# Nanobody swaps against an Emticicia ferredoxin

Target, ferredoxin from Emticicia: MIPQKYQACIDACADCIVACKDASTEDLKEDDIEMMARSIKLDHDCAAVCILAMQSMASDSELVKQICKLCVEVCTICAEECDKYDYMEQCKICSEACRKCAIECAKM

Starting nanobody, numbered sequentially rather than by an antibody scheme: QVQLQESGGGLVQAGGSLRLSCAASGRTSSLKSMAWFRQTPGKEREFVAAITWRGGLTLYADSVKGRLTISRGNAKNTVSLQMNVLKPDDTAVYYCAAGESFLVGDVDYWGQGTQVTVSS

Predicted starting complex, target first:
């Protein structure tokens, strides 16, 4: 059974993963892809780390704290980059999801 | 080595407000978070609020949400705790805390504490 203490963080990571993948996909449709390049790369990094965090929490890994430290950092960086493009709906949603995920990971 | 100095504690009537401040000095470049904890006699030190340096993420204990606000202070390496609508239950020694980790429970440095007393 997944420890109840992790549930809020797992849920936030799941939402963040979806938001980051949607944002990277939608960003590729922009005329100026070069402008979006850093955001797209950070979206992928953020999603990957959130997946790792969910897996570690689901298994009650010895490494949950270390992985969550990384997760806070990458989600913060991703949210800051997404904020530059908050006039695009996918970027606004991604920034909000990343901040919520960072907050929940910081509680670990 | 980091040193933390709290200020702003004191006596206030129920319903009143108080603003605590904490200044960090020394080797502060490694700090990633600062927080406030509080302790009443005979009880464990309890988390109140935290803020991360990067991103300015704020976290609060459920018991204080909506009444207490943590923010970066005006001076470098300073945090404030605005305390509104104070209740006698808020009476405690308030400790500033700082960490070299984004995890707000990983406290590396503690202040000496400042007394907050809320009278009815």
């Amino acid at each position: 059974m997944i420890p109840q203490k992790y549930q809020a963080c797992i849920d936030a990571c799941a939402d963040c993963i979806v938001a980051c993948k949607d944002a990277s996909t939608e960003d590729l449709k922009e005329d100026d892809i070069e402008m979006m390049a850093r955001s797209i790369k950070l979206d992928h990094d953020c999603a990957a780390v959130c997946i790792l965090a969910m897996q570690s929490m689901a298994s009650d890994s010895e490494l949950v704290k270390q992985i969550c430290k990384l997760c806070v950092e990458v989600c913060t960086i991703c949210a800051e980059e997404c904020d530059k493009y908050d006039y695009m709906e996918q970027c606004k949603i991604c920034s909000e999801a990343c901040r919520k995920c960072a907050i929940e990971c910081a509680k670990m | 080595q980091v040193q933390l100095q709290e200020s702003g504690g004191g006596l206030v009537q129920a319903g009143g407000s108080l603003r605590l401040s904490c200044a960090a000095s020394g080797r502060t470049s490694s700090l990633k978070s600062m927080a406030w904890f509080r302790q009443t006699p005979g009880k464990e030190r309890e988390f109140v609020a935290a803020i991360t340096w990067r991103g300015g993420l704020t976290l609060y204990a459920d018991s204080v949400k909506g009444r207490l606000t943590i923010s970066r202070g005006n001076a470098k390496n300073t945090v404030s705790l605005q305390m509104n609508v104070l209740k006698p239950d808020d009476t405690a020694v308030y400790y500033c805390a700082a960490g070299e980790s984004f995890l707000v429970g990983d406290v590396d440095y503690w202040g000496q504490g400042t007394q907050v007393t809320v009278s009815s």

Nothing here is measured: all structures and effects on binding are computed predictions.

## CDR3 and the target's lysines

The first variant is L103H/D106S. In the binder's CDR3, Leu103 rests against target Lys65, Cys68, Lys69, Ala106 and Met108, while Asp106 forms a salt bridge with target Lys65. Predicted affinity falls sharply, and no reliable pose emerges. Losing a hydrophobic anchor and a charge pair together is a plausible cause. The starting design remains the current lead.

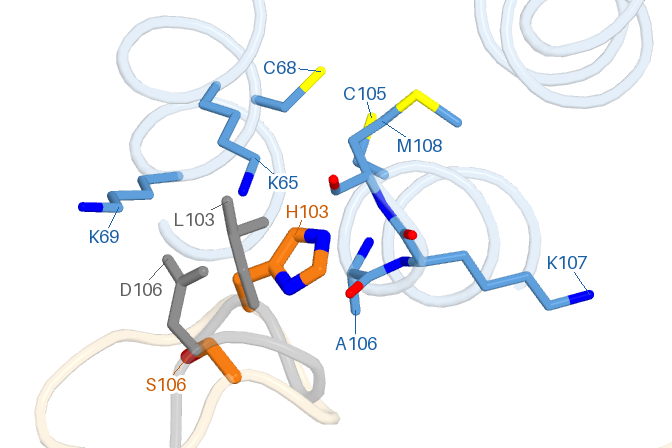
L103H/D106S overlaid on the earlier pose near target Lys65, Cys68, Lys69 and Met108, with old side chains gray, new ones orange and target residues blue. Only one of the repeated predictions is pictured each time, with dashes for its possible hydrogen bonds; the text counts only contacts that most of the models share.

Next is R54Y/S101R/L103P/V104D. Besides Leu103, it replaces binder Arg54, which lies on target Thr76 and Ile77 and pairs with Glu80; Ser101, which grazes target Lys69; and Val104, whose backbone hydrogen-bonds to that of target Ala106. The variant is predicted to bind far worse and cannot be placed with confidence. Tyrosine cannot keep the salt bridge, and proline may distort CDR3.

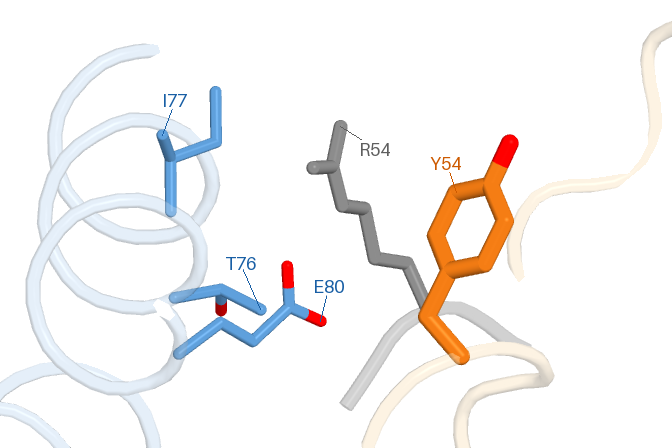
R54Y overlaid on the earlier pose, beside target Thr76, Ile77 and Glu80.

## CDR2 and the target's helices

T52I changes a CDR2 threonine that has no consistent contact with the target. The swap is predicted to strengthen binding greatly, and this variant becomes the current lead. Ile52 only brushes target Val72 and Ala106. A nonpolar side chain may suit that surface or support the loop, but such light contacts do not explain the size of the gain.

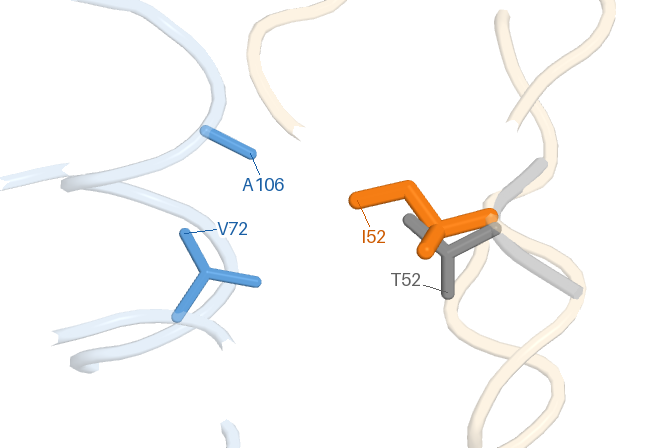
T52I with target Val72 and Ala106.

With Ile52 in place, R54Y/T58G/L103Q/D106V alters the binder's partners for target Glu80 and Lys65, along with Leu103 and Thr58, which skims target Ile103. The predicted effect is strongly negative, leaving the pose uncertain. Lost charge pairing and a polar glutamine in leucine's place could both contribute.

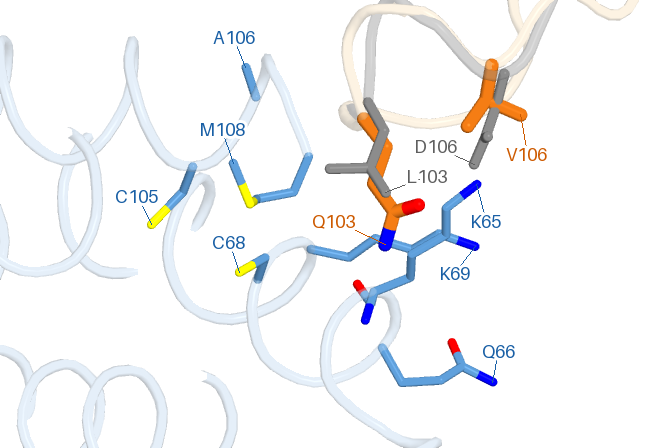
L103Q/D106V overlaid on the earlier pose, near target Lys65, Cys68, Lys69 and Met108.

G55D replaces a binder glycine in faint contact with target Thr76 and Glu80. This single swap is computed to be highly unfavorable, with no dependable pose. Aspartate may be repelled by Glu80, or the loop may need glycine's small size and backbone freedom.

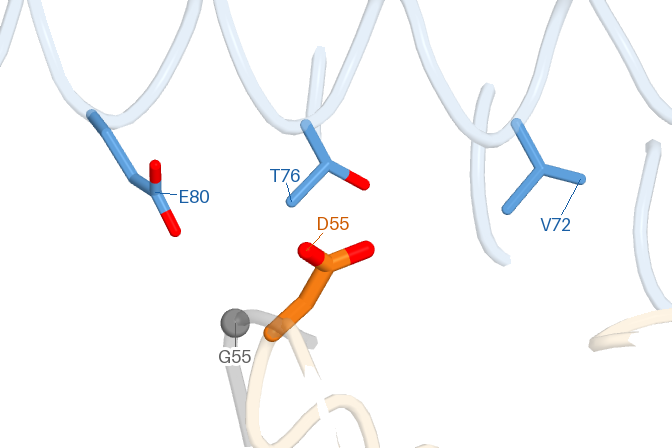
G55D overlaid on the earlier pose, beside target Val72, Thr76 and Glu80.

## Around binder Leu103

S101R/V104M changes the serine at the edge of target Lys69 and the valine hydrogen-bonded to target Ala106. Predicted affinity drops steeply, and the new contacts cannot be resolved. Arginine might repel Lys69. Methionine can still form a backbone hydrogen bond, though it may hold the loop differently from the beta-branched valine.

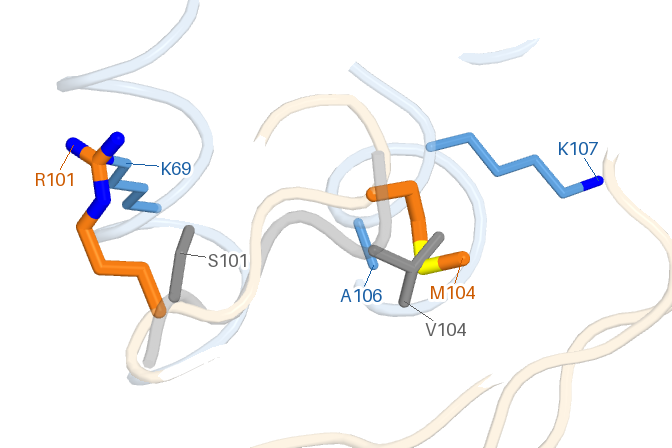
S101R/V104M overlaid on the earlier pose, near target Lys69, Ala106 and Lys107.

In F102Y/G105F, the outgoing phenylalanine lies against target Val72 and Glu73, and the glycine just reaches target Ala106. The variant is predicted to bind better, and both swaps join the current lead. Tyr102 keeps the same packing, while Phe105 now leans on target Lys107. An aromatic ring against lysine's hydrocarbon stem could account for the gain, although neither swap is tested alone.

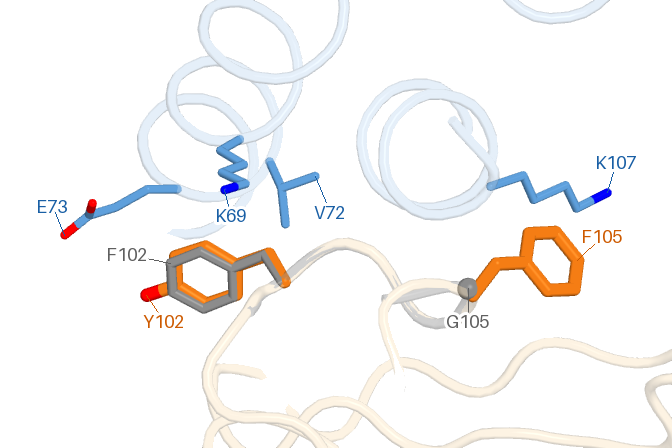
F102Y/G105F with target Lys69, Val72, Glu73 and Lys107.

## Contacts across CDR2 and CDR3

G55D/L57P/S101L/L103D changes binder Leu57, which rests on target Arg99, together with the lightly touching Gly55 and Ser101 and the well-packed Leu103. It is predicted to weaken binding severely, and no credible pose is found. G55D was already unfavorable alone, and a charge in Leu103's place probably adds a cost for shedding water.

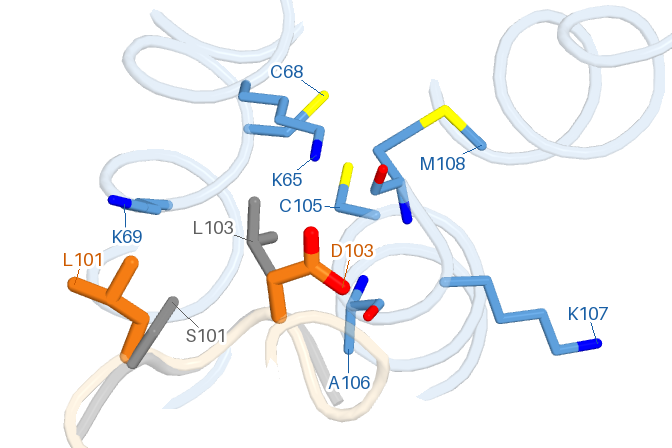
S101L/L103D overlaid on the earlier pose, near target Lys65, Cys68, Lys69 and Met108.

R54A/L59K/S101D/Y102R replaces the arginine paired with target Glu80, the leucine on target Ile103 and Lys107, the serine near target Lys69, and the tyrosine on target Val72 and Glu73. The combination is computed to be very unfavorable, and its placement is unreliable. It gives up a salt bridge and puts charges at packing positions, either of which could be responsible.

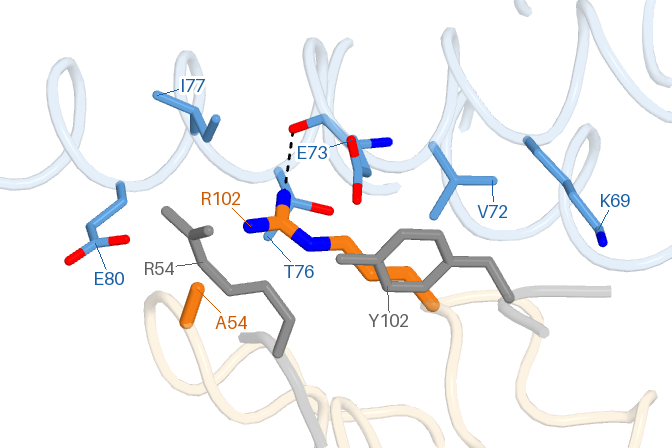
R54A/Y102R with target Val72, Glu73, Thr76, Ile77 and Glu80.

G56D/D106E changes binder Gly56, which makes no lasting contact, and lengthens the acid paired with target Lys65. Predicted affinity rises, so both swaps are carried forward. Asp56 still has no steady partner, while Glu106 pairs with target Lys69 instead. Target Glu73 gains a salt bridge from binder Arg54 and a hydrogen bond from binder Tyr102, and binder Leu103 loses touch with target Cys68. The longer acid may allow a shift that improves polar pairing, but Asp56 could also act through loop shape.

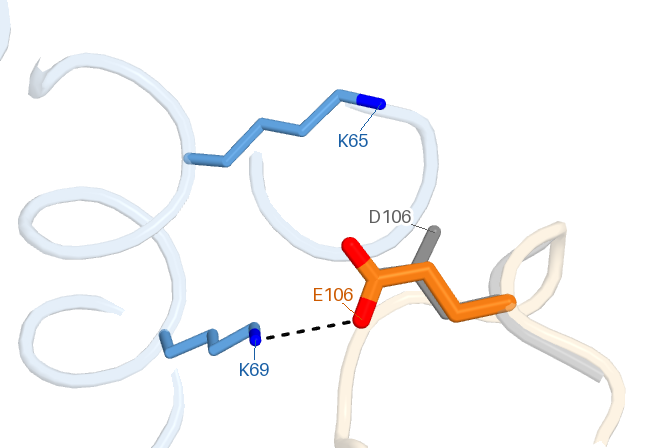
D106E with target Lys65 and Lys69.

## The nonpolar packing surface

L57F/L103V enlarges the leucine now on target Arg99 and Ala102, and shortens the one on target Lys65, Lys69, Ala106 and Met108. This variant is predicted to bind much worse, with no settled pose. Both replacements are hydrophobic, so shape seems to matter: phenylalanine may crowd its site, or valine may fall short.

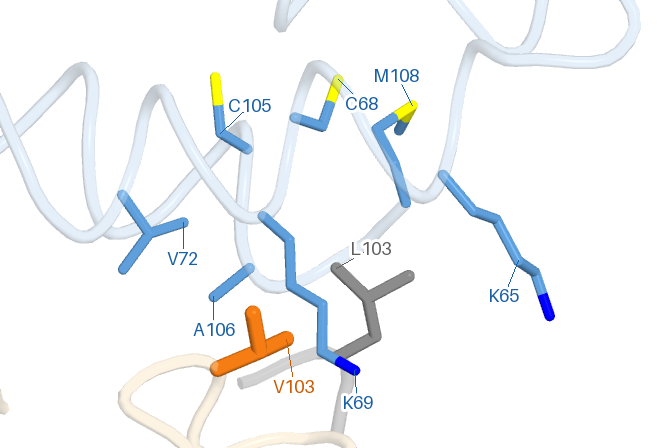
L103V with target Lys65, Cys68, Lys69, Ala106 and Met108.

L57F/Y102R repeats the swap beside target Arg99 and replaces the tyrosine that covers target Val72 and hydrogen-bonds to Glu73. The predicted effect is large and negative. No trustworthy pose shows arginine pairing with Glu73. The lost ring or the extra bulk at position 57 may be the cause.

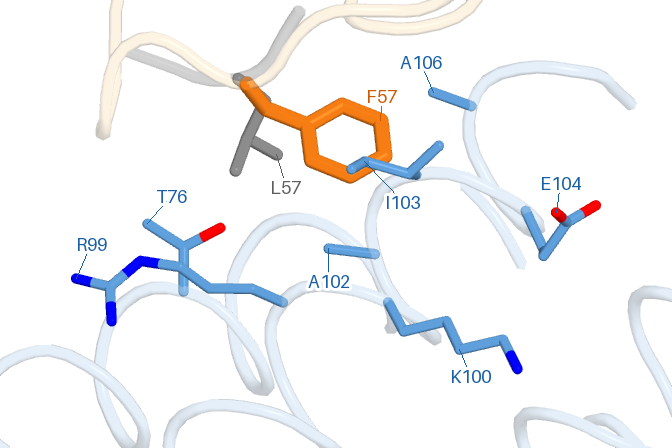
L57F overlaid on the earlier pose, near target Arg99, Ala102 and Ile103.

Y102W/V104Y enlarges that same tyrosine and binder Val104, which now packs against target Ala106 as well as bonding to its backbone. Predicted affinity falls a long way, and the binder's position is unclear. The bigger rings may keep CDR3 too far from the helix to form the backbone hydrogen bond.

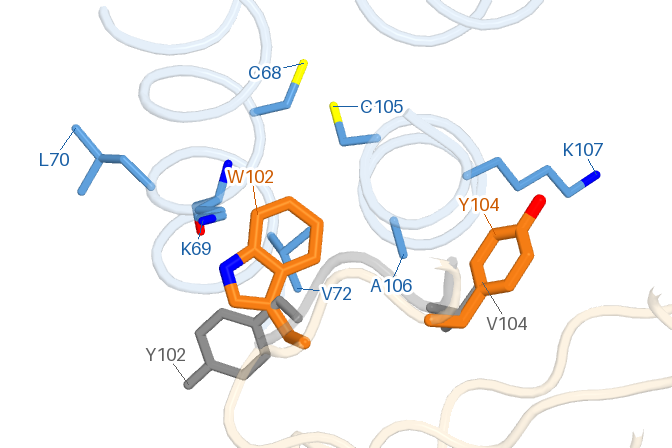
Y102W/V104Y overlaid on the earlier pose, near target Lys69, Val72, Ala106 and Lys107.

L59G/S101R replaces the leucine lying across target Ile103, Ala106 and Lys107, and the serine beside target Lys69. The pair is predicted to weaken binding greatly and yields no convincing pose. Glycine offers no side chain for packing, but every variant containing S101R has fared poorly, so either swap may be responsible.

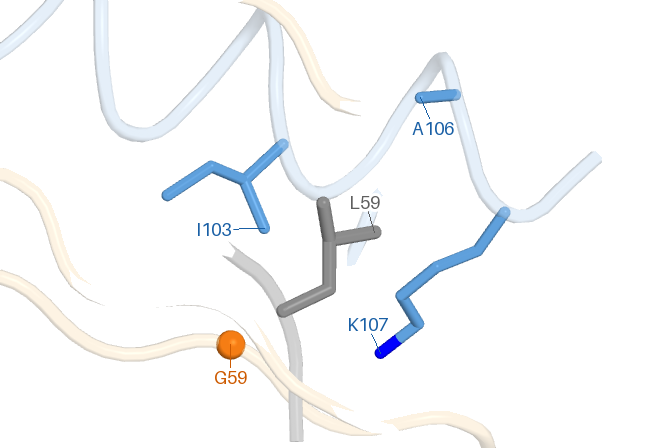
L59G with target Ile103, Ala106 and Lys107.

In S33I/W53L/L57I/G99T, only binder Leu57 starts with steady contacts, on target Arg99 and Ala102. The set is computed to be favorable and enters the current lead. Ile57 rests on target Arg99 and Ile103, while the other new residues make no lasting contact. Binder Ile52, Arg54 and Leu103 gain packing on target Ala102, Ile77 and Cys68, respectively. The salt bridge and hydrogen bond to target Glu73 disappear, as does binder Val104's packing on target Ala106. Better nonpolar fit may outweigh these losses, though no single swap can be credited.

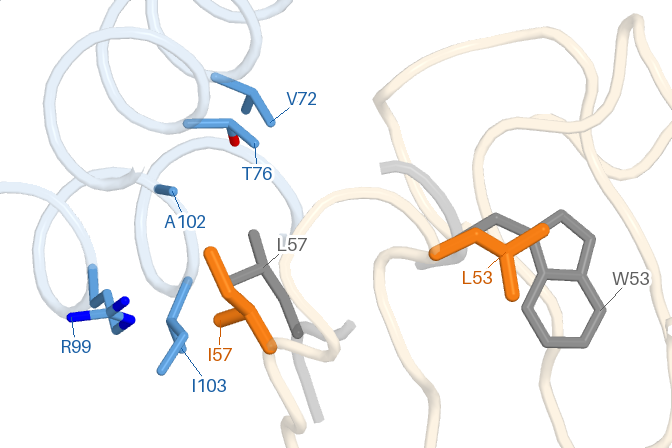
W53L/L57I with target Val72, Thr76, Arg99, Ala102 and Ile103.

I52T/I57W/L103Q/E106D restores the starting residues at positions now touching target Ala102 and Lys69. It also replaces binder Ile57, on target Arg99 and Ile103, and binder Leu103, in its site around target Cys68. The variant is predicted to bind far worse and has no well-defined pose. Undoing the favorable T52I probably contributes, as may tryptophan's bulk and glutamine's polarity.

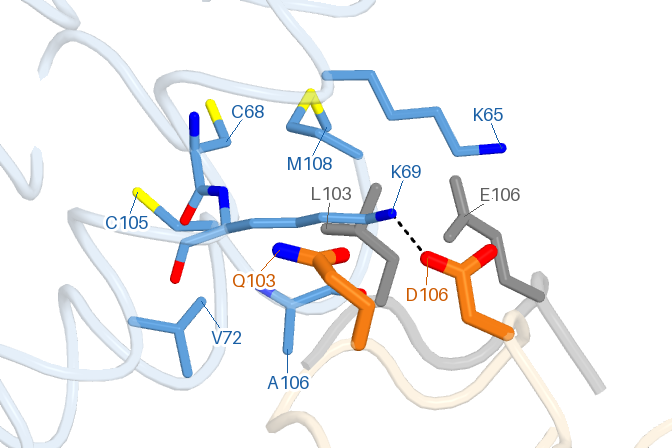
L103Q/E106D with target Lys65, Cys68, Lys69, Ala106 and Met108.

## The whole interface

The best design carries S33I/T52I/W53L/G56D/L57I/G99T/F102Y/G105F/D106E. It is predicted to bind far better than the start, and its interface is modelled with confidence.

Final sequence: QVQLQESGGGLVQAGGSLRLSCAASGRTSSLKIMAWFRQTPGKEREFVAAIILRGDITLYADSVKGRLTISRGNAKNTVSLQMNVLKPDDTAVYYCAATESYLVFEVDYWGQGTQVTVSS

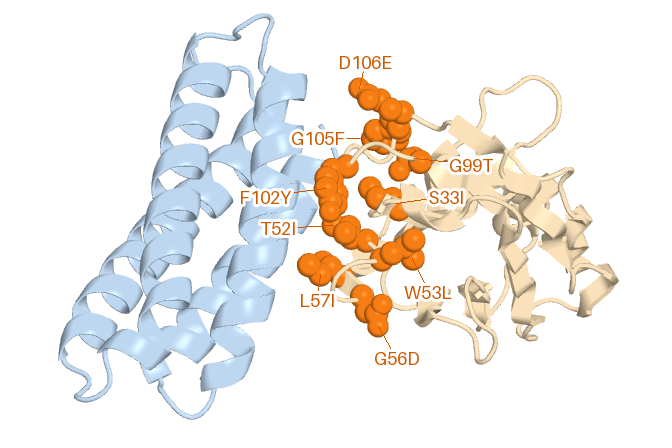
The final complex, with the target pale blue, the binder pale orange and side chains that differ from the start as orange spheres.

On this helical surface, the predictions favor closely fitted nonpolar side chains flanked by complementary charges. In CDR3, that means leucine at 103 among target Lys65, Cys68, Lys69, Ala106 and Met108, and valine at 104 with its backbone bonded to target Ala106. Tyrosine or phenylalanine at 102 covers target Val72 and Glu73, and phenylalanine at 105 lies on target Lys107.

In CDR2, they favor medium-sized aliphatic residues at 52, 57 and 59, facing the target stretch from Arg99 to Lys107. Isoleucine at 52 has the clearest support, as the only favorable swap tested alone. The preferred charges are arginine at binder position 54 for target Glu80 and an acid at binder position 106 for target Lys69 or Lys65.

The predictions argue directly against aspartate at binder position 55. Less certainly, because these swaps came in groups, they disfavor replacing binder Leu103 or Ser101, removing the salt bridges, or losing the leucine at 59. The same caution applies to aromatic rings or proline at 57, larger or charged residues at 104, and arginine or tryptophan at 102.